# Design review: a minibinder for ribosome-binding factor A

Target, ribosome-binding factor A from Oscillospiraceae: MASTKIERLNEDIKRELISIVSQMKDPRLDCFLTIMRVETAPDLTNAKVHISVLEGDQACEDAIKALKKGQGFIRGELSKRLHIKRSPEFTFVKDEGAAYAQKINEILRNINKNDN

Starting binder, 72 residues: GDPVRDVLANHEANLRKFRRKMREAERAEREGRPPGPGQYTPEQLPTILPALRIRFAFMLQEAIEEDARLAQ

This is the structural model for those sequences.
């Protein structure tokens, strides 16, 4: 099955966002953040970016606020790197992938429980 | 793109962050400084590594499945 134009764009945006976010200095982004998925609207004006943060829900919400505050920087860098006139407007949301999150939470809880 | 490469890039970025945080934690401990807000001790950081590996394994499995679908 061949990739669609939108699927290719989502992959390109995801790749560049990983790099761009790693350069940002906001302390709320100094967490173990992963960009899980990018979903661009068919008219290319908006994209939803699903993120996951190991440190938990509060850290994820703080990271989302930092990304929203930095949207101008993110969009400017993205337009430059992808050679497009206008980047989509990004909405950053928590990834709802519960299955692997449950496994991760169990590991973190069990390790912390081993002390008196 | 290449979904496997993107997963590797995500994991590599988190590993670089892990290594930096470990160096910072070890330096702070040598210098007698407590960890700052949002920072870890050298004893806490090894607990993060299994969690990073599970996330990586999950994303890698999804990428392999996506790559197989694209090849057909």
């Amino acid at each position: 099955m061949a990739s669609t134009k939108i699927e290719r764009l989502n992959e390109d945006i995801k790749r560049e966002l990983i790099s761009i976010v790693s350069q940002m200095k906001d302390p709320r982004l100094d967490c173990f953040l992963t960009i899980m998925r990018v979903e661009t609207a068919p008219d290319l004006t908006n994209a939803k970016v699903h993120i996951s943060v190991l440190e938990g829900d509060q850290a994820c919400e703080d990271a989302i606020k930092a990304l929203k505050k930095g949207q101008g920087f993110i969009r400017g860098e993205l337009s430059k790197r992808l050679h497009i006139k206008r980047s989509p407007e990004f909405t950053f949301v928590k990834d709802e992938g519960a299955a692997y999150a449950q496994k991760i939470n169990e590991i973190l809880r069990n390790i912390n429980k081993n002390d008196n | 793109g290449d979904p496997v490469r993107d997963v590797l890039a995500n994991h590599e970025a988190n590993l670089r962050k892990f290594r930096r945080k470990m160096r910072e934690a070890e330096r702070a401990e040598r210098e007698g400084r407590p960890p700052g807000p949002g920072q870890y001790t050298p004893e806490q950081l090894p607990t993060i590594l299994p969690a990073l590996r599970i996330r990586f394994a999950f994303m890698l499995q999804e990428a392999i499945e996506e790559d197989a679908r694209l090849a057909q």

The site centres on a target strand, L33 to M36, and nearby loops carrying D30, F32, L54 and E55. On one side, a target helix presents the charged E11, K14 and R15 alongside I18. On the other, a helix offers a largely hydrophobic face of Y100, I104, I107 and I111. The binder covers this surface with two helices joined by a loop.

All structures and binding outcomes here are computed predictions, and none has been measured in an experiment.

## 1. P to E at position 50

Binder P50, in the second helix, only grazes target I107. With glutamate there, predicted affinity rises relative to the starting design.

E50 is just as peripheral, so its own contacts do not explain the gain. Removing a proline may let the helix settle better, and elsewhere binder Q39 gains a hydrogen bond to target D30 while binder Y40 meets target I111. This candidate becomes the working design.

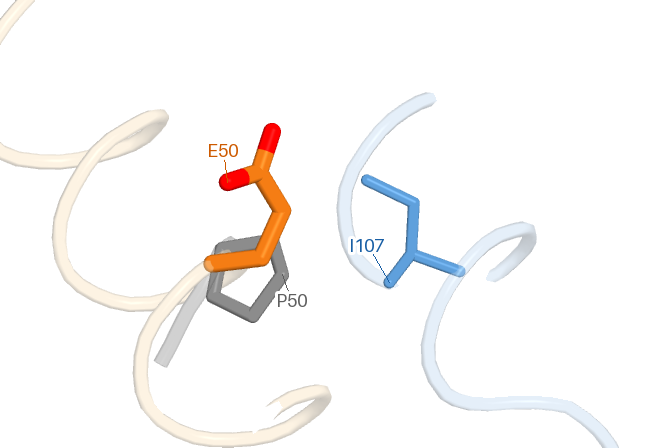
P to E at position 50 near target I107, with the old side chain gray, the new one orange and target residues blue. In every panel, a dashed line is a polar contact in that particular model; the description keeps to bonds found in a majority of the models.

## 2. F to Y at position 18

Binder F18, in the first helix, rests against target F32. The computed outcome of adding a hydroxyl is essentially no change in engagement.

Y18 keeps the same contact, which suggests that either aromatic ring serves. The working design retains F18.

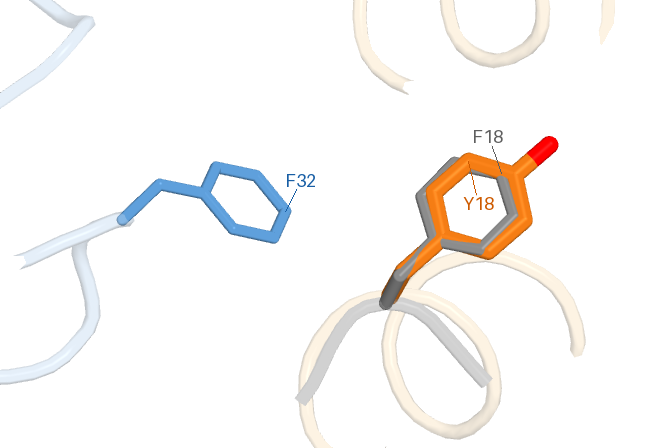
F to Y at position 18, beside target F32.

## 3. Substitutions at positions 5, 17, 54 and 55

This candidate combines R to E at position 5, K to D at position 17, I to L at position 54 and R to D at position 55. Binder R5 lies near the like-charged target R15, and K17 hydrogen-bonds to the backbone of target L29 and C31. Binder I54 contacts target K103, I104 and I107, while R55 bonds to target S52 and lies against target L54 and Y100. In this variant, the modelled interaction is greatly weakened.

The hydrogen bonds from positions 17 and 55 vanish, and the new leucine misses target I107. Short, acidic aspartates probably cannot replace long hydrogen-bond donors, although no single substitution can be blamed. None is kept.

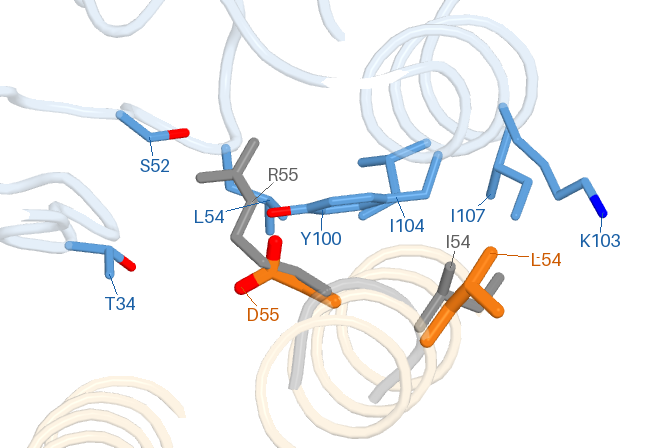
R to D at position 55 and I to L at position 54, with target residues including S52, L54, Y100 and I107.

## 4. N to R at position 14

Binder N14 touches target F32 and hydrogen-bonds to target T34 and the backbone of target L33. The arginine mutant shows sharply diminished predicted binding.

R14 keeps both bonds but leaves target F32, and binder D6 and A9 lose their contacts with target K14 and I18. The much larger side chain may displace the first helix. N14 stays.

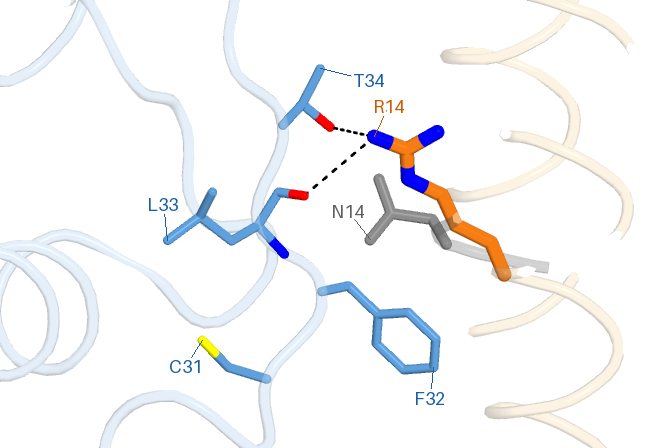
N to R at position 14, with target C31, F32, L33 and T34.

## 5. Substitutions at positions 1, 14, 54 and 58

The substitutions are G to Y at position 1, N to S at position 14, I to F at position 54 and F to Y at position 58. Binder G1 skims target S3 and E11, N14 bonds to the target strand, and I54 and F58 sit on the target's hydrophobic helix. The modelled interface is plausibly less stable afterwards.

All three new aromatic residues find contacts, but S14 makes neither of the asparagine's hydrogen bonds. That loss is a possible cause, though it is not isolated here. The working design is unchanged.

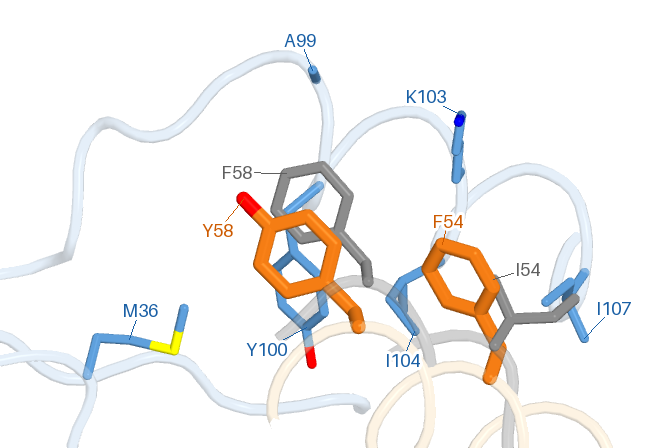
I to F at position 54 and F to Y at position 58, with target residues including Y100, K103, I104 and I107.

## 6. Substitutions at positions 40, 44, 50 and 58

This candidate makes Y to H at position 40, Q to Y at position 44, E to M at position 50 and F to I at position 58. Binder Y40 bonds to target E55 and, like Q44, touches target I111. E50 brushes target I107, and F58 meets target Y100. With these changes, the binder is predicted to rank below the working design.

H40 keeps the bond but loses target I111, and the other three new residues make no lasting contact. Thinner coverage of the hydrophobic helix is the likely collective cost. The set is dropped.

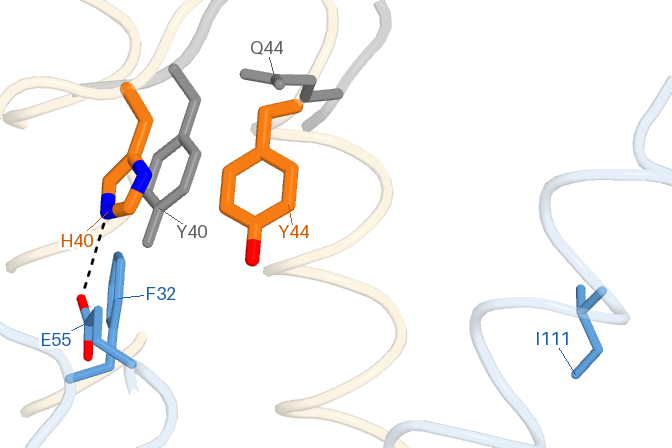
Y to H at position 40 and Q to Y at position 44, with target F32, E55 and I111.

## 7. T to F at position 47

Binder T47, early in the second helix, lies against target I107 and I111. For the phenylalanine variant, expected affinity stays about level.

F47 holds both contacts and adds target N110. Extra bulk apparently buys little at this edge of the site, and T47 remains.

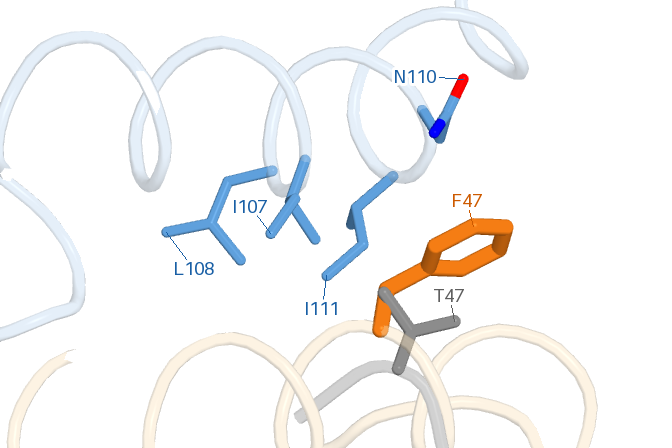
T to F at position 47, with target I107, L108, N110 and I111.

## 8. T to N at position 47

The same threonine, touching target I107 and I111, now becomes the more polar asparagine. The predicted result is no real change in engagement.

N47 keeps only target I107. Since both gaining and losing a contact leave the outcome alike, the position appears tolerant. The substitution is not adopted.

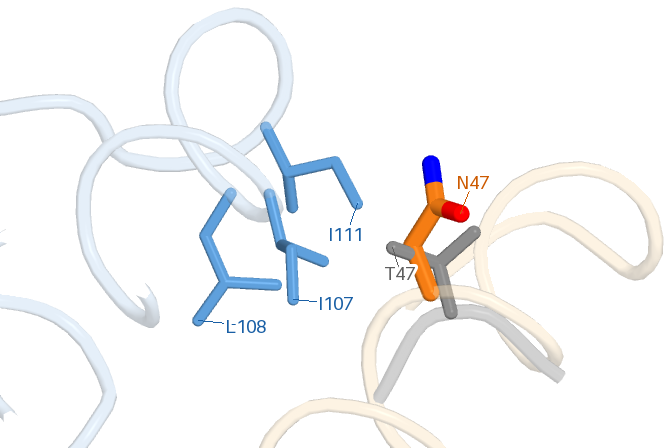
T to N at position 47, with target I107, L108 and I111.

## 9. K to S at position 17

Binder K17 runs along target C31 and F32 and bonds to the backbone of target L29 and C31. In the serine variant, the computed interaction is weakened.

S17 touches only target F32, and binder K21 also loses its bond to the backbone of target D30. Lysine's length and amine probably let it reach carbonyls that neither serine nor the earlier aspartate can engage. K17 is retained.

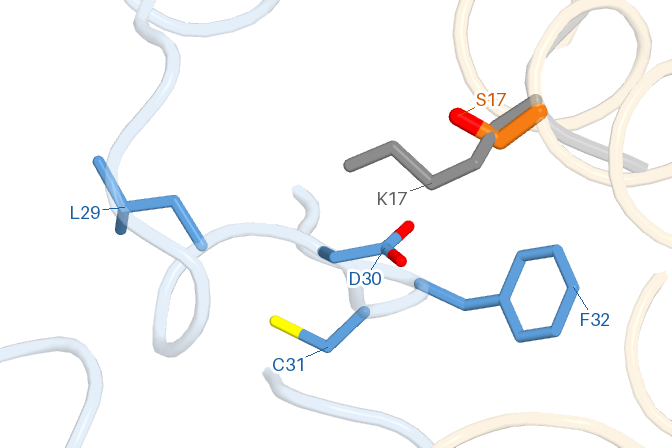
K to S at position 17, with target L29, D30, C31 and F32.

## 10. Q to K at position 44

Binder Q44 leans on target I111. In the lysine mutant, predicted binding is preserved.

K44 gives up that contact and only brushes target D115, so the glutamine's packing seems to contribute little. The working design keeps Q44.

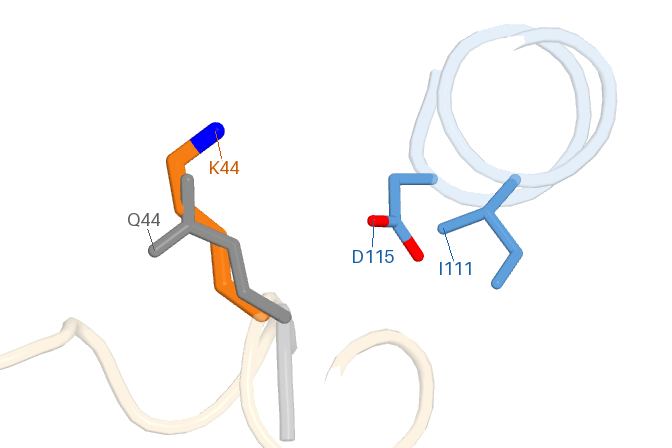
Q to K at position 44, with target I111 and D115.

## 11. Y to D at position 40

From the binder's connecting loop, Y40 hydrogen-bonds to target E55 and contacts target I111. With aspartate, the predicted interface is plausibly less stable.

D40 loses both partners and merely grazes target F32. It is probably too short to span them, and its charge may be unwelcome near target E55. Y40 stays.

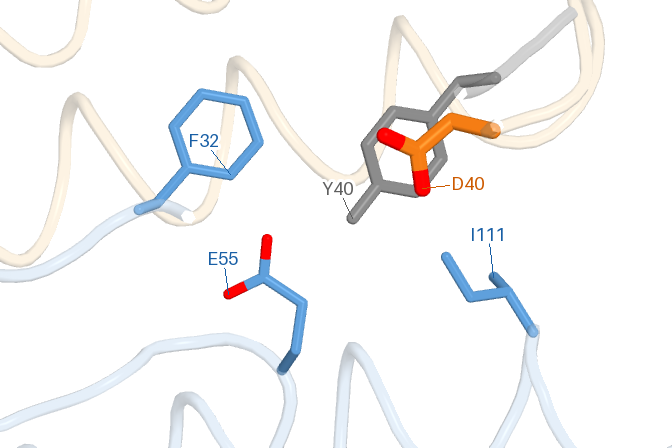
Y to D at position 40, with target F32, E55 and I111.

## 12. N to Q at position 10

Binder N10 sits against target I18 and T34 and bonds to the backbone of target I35. With glutamine, the binder likely ranks above the working design in predicted binding.

Q10 preserves all of this and also packs against target I35. One more methylene seems to improve the fit while keeping an amide to pair with the strand's backbone. Q10 is carried forward.

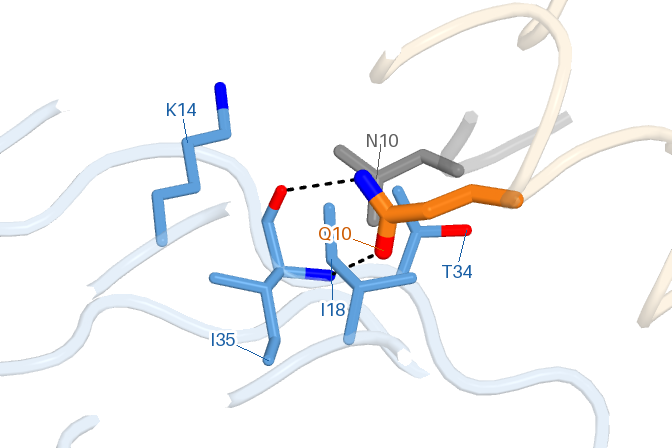
N to Q at position 10, with target K14, I18, T34 and I35.

## 13. K to R at position 21

Binder K21 forms a salt bridge and a backbone hydrogen bond with target D30, and touches target F32. For the arginine variant, computed affinity holds roughly level.

R21 keeps the backbone bond but moves its salt bridge to target E55, apparently an even trade between acidic partners. K21 remains.

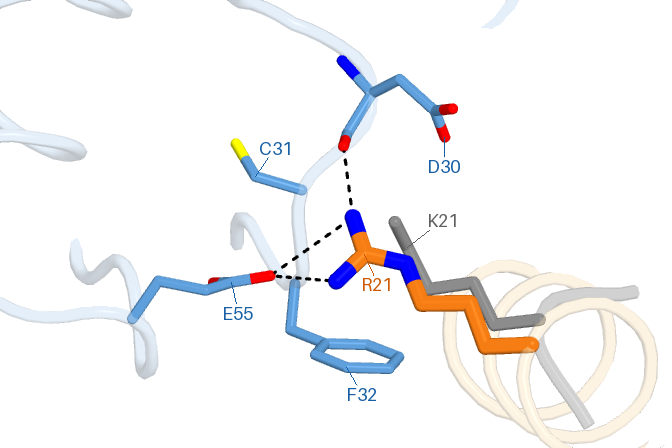
K to R at position 21, with target D30, C31, F32 and E55.

## 14. D to N at position 6

In the working design, binder D6 contacts target I18. Exchanging its acid for an amide brings a predicted improvement in engagement.

N6 hydrogen-bonds to both the side chain and backbone of target E11 and lies against target K14 and R15. Binder Q10 also gains a bond to the backbone of target L33 as N14 loses its own. The likely advantage is that asparagine can donate hydrogen bonds to a glutamate that aspartate would repel. N6 joins the working design.

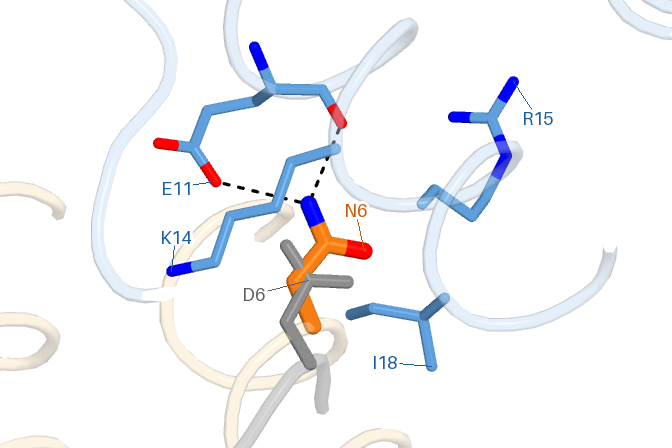
D to N at position 6, with target E11, K14, R15 and I18.

## 15. F to Y at position 58

Binder F58 now rests on target M36 and Y100. In the tyrosine variant, the modelled interaction is preserved.

Y58 has the same partners, suggesting that the ring does the packing and the hydroxyl adds little. F58 is kept.

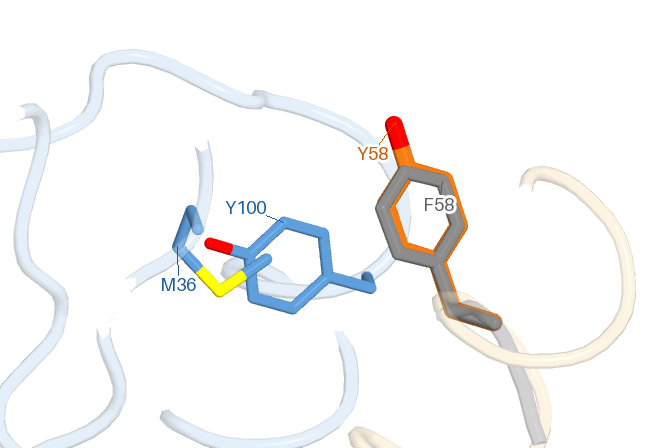
F to Y at position 58, with target M36 and Y100.

## 16. Substitutions at positions 3, 10, 44 and 58

The substitutions are P to M at position 3, Q to K at position 10, Q to V at position 44 and F to L at position 58. Binder P3 touches target E11, Q44 meets target I111, and F58 meets target M36 and Y100. Q10 bonds to the backbone of target L33 and I35 while contacting target I18 and T34. This mutant's predicted binding is greatly diminished.

K10 retains only the bond to target L33, and binder N6 loses its bonds to target E11. The other three positions also shed contacts. Lysine cannot accept a hydrogen bond as glutamine can, which may matter, but the effects are not separable. All four are discarded.

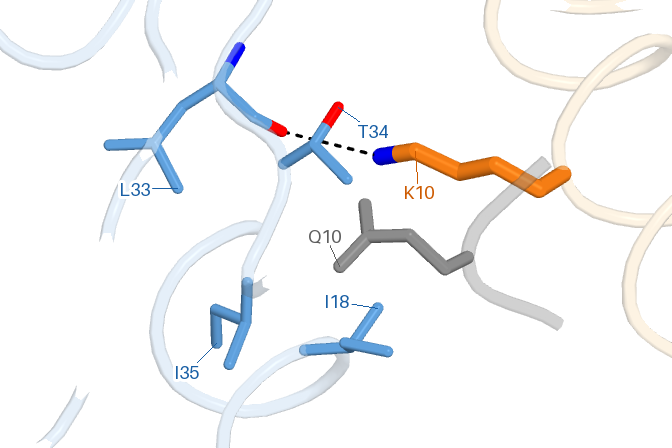
Q to K at position 10, with target I18, L33, T34 and I35.

## 17. Substitutions at positions 3, 55, 59 and 70

This candidate combines P to V at position 3, R to Q at position 55, M to Q at position 59 and L to M at position 70. Binder P3 touches target E11, and L70 touches target E7. R55 now lies against target T34 and I104, and M59 against target T34 and M36. The modelled interface is plausibly more stable afterwards.

Q55 hydrogen-bonds to target T34, Q59 bonds to target Y100, and both rest on that tyrosine. V3 and M70 keep their predecessors' partners, while binder N14 loses its bond to target T34. The new amide bonds may explain the gain, but credit belongs to the set, which is carried forward whole.

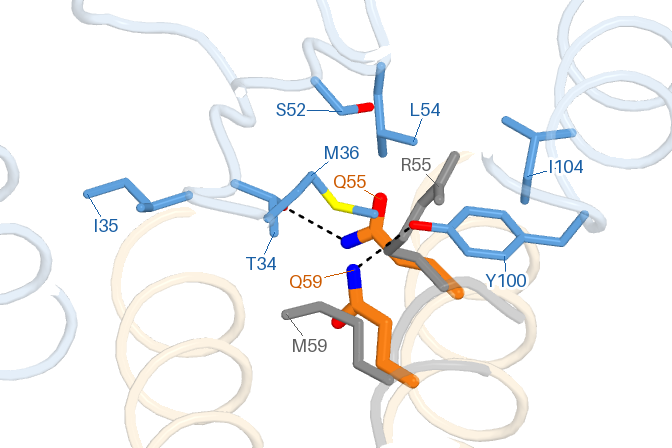
R to Q at position 55 and M to Q at position 59, with target residues including T34, M36, Y100 and I104.

## The final design

Candidate 17 is the best overall, with a confidently modelled interface and predicted binding far better than at the start. It carries the new residues V3, N6, Q10, E50, Q55, Q59 and M70.

Final binder: GDVVRNVLAQHEANLRKFRRKMREAERAEREGRPPGPGQYTPEQLPTILEALRIQFAFQLQEAIEEDARMAQ

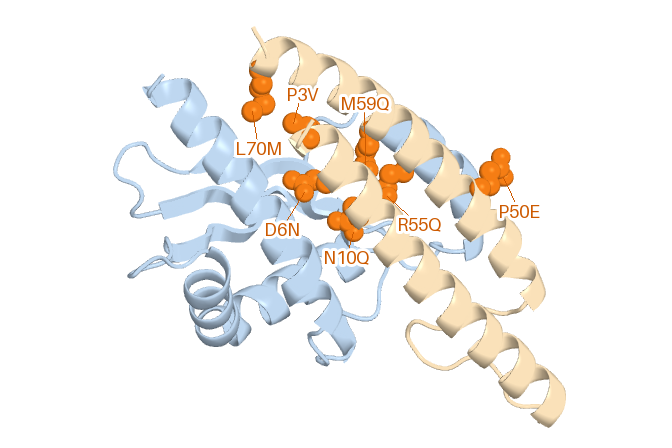
The final complex, with the target pale blue, the binder pale orange and side chains that differ from the start as orange spheres.

## What this target wants

Along the binder's first helix, the predictions favor neutral amides of suitable length: N6 facing target E11, Q10 pairing with the target strand's backbone, and N14 beside target F32. Farther along, they favor long basic side chains, with K17 reaching the target loop's backbone and either lysine or arginine at position 21. Binder Y40 links target E55 to the hydrophobic helix, and phenylalanine and tyrosine serve about equally at binder positions 18 and 58.

In the second helix, the predictions prefer glutamate to proline at position 50. Binder I48, A51, L52 and I54 cover hydrophobic target surface, though none is tested alone. Glutamines at positions 55 and 59 appear to suit target T34 and Y100, on the evidence of one combined change. Positions 44 and 47 tolerate the single substitutions tried.

The clearest things to avoid are arginine at position 14, serine at position 17 and aspartate at position 40. Lysine at position 10, aspartate at positions 17 and 55, and nonaromatic residues at position 58 are also suspect, but appear only within groups of substitutions predicted to weaken binding.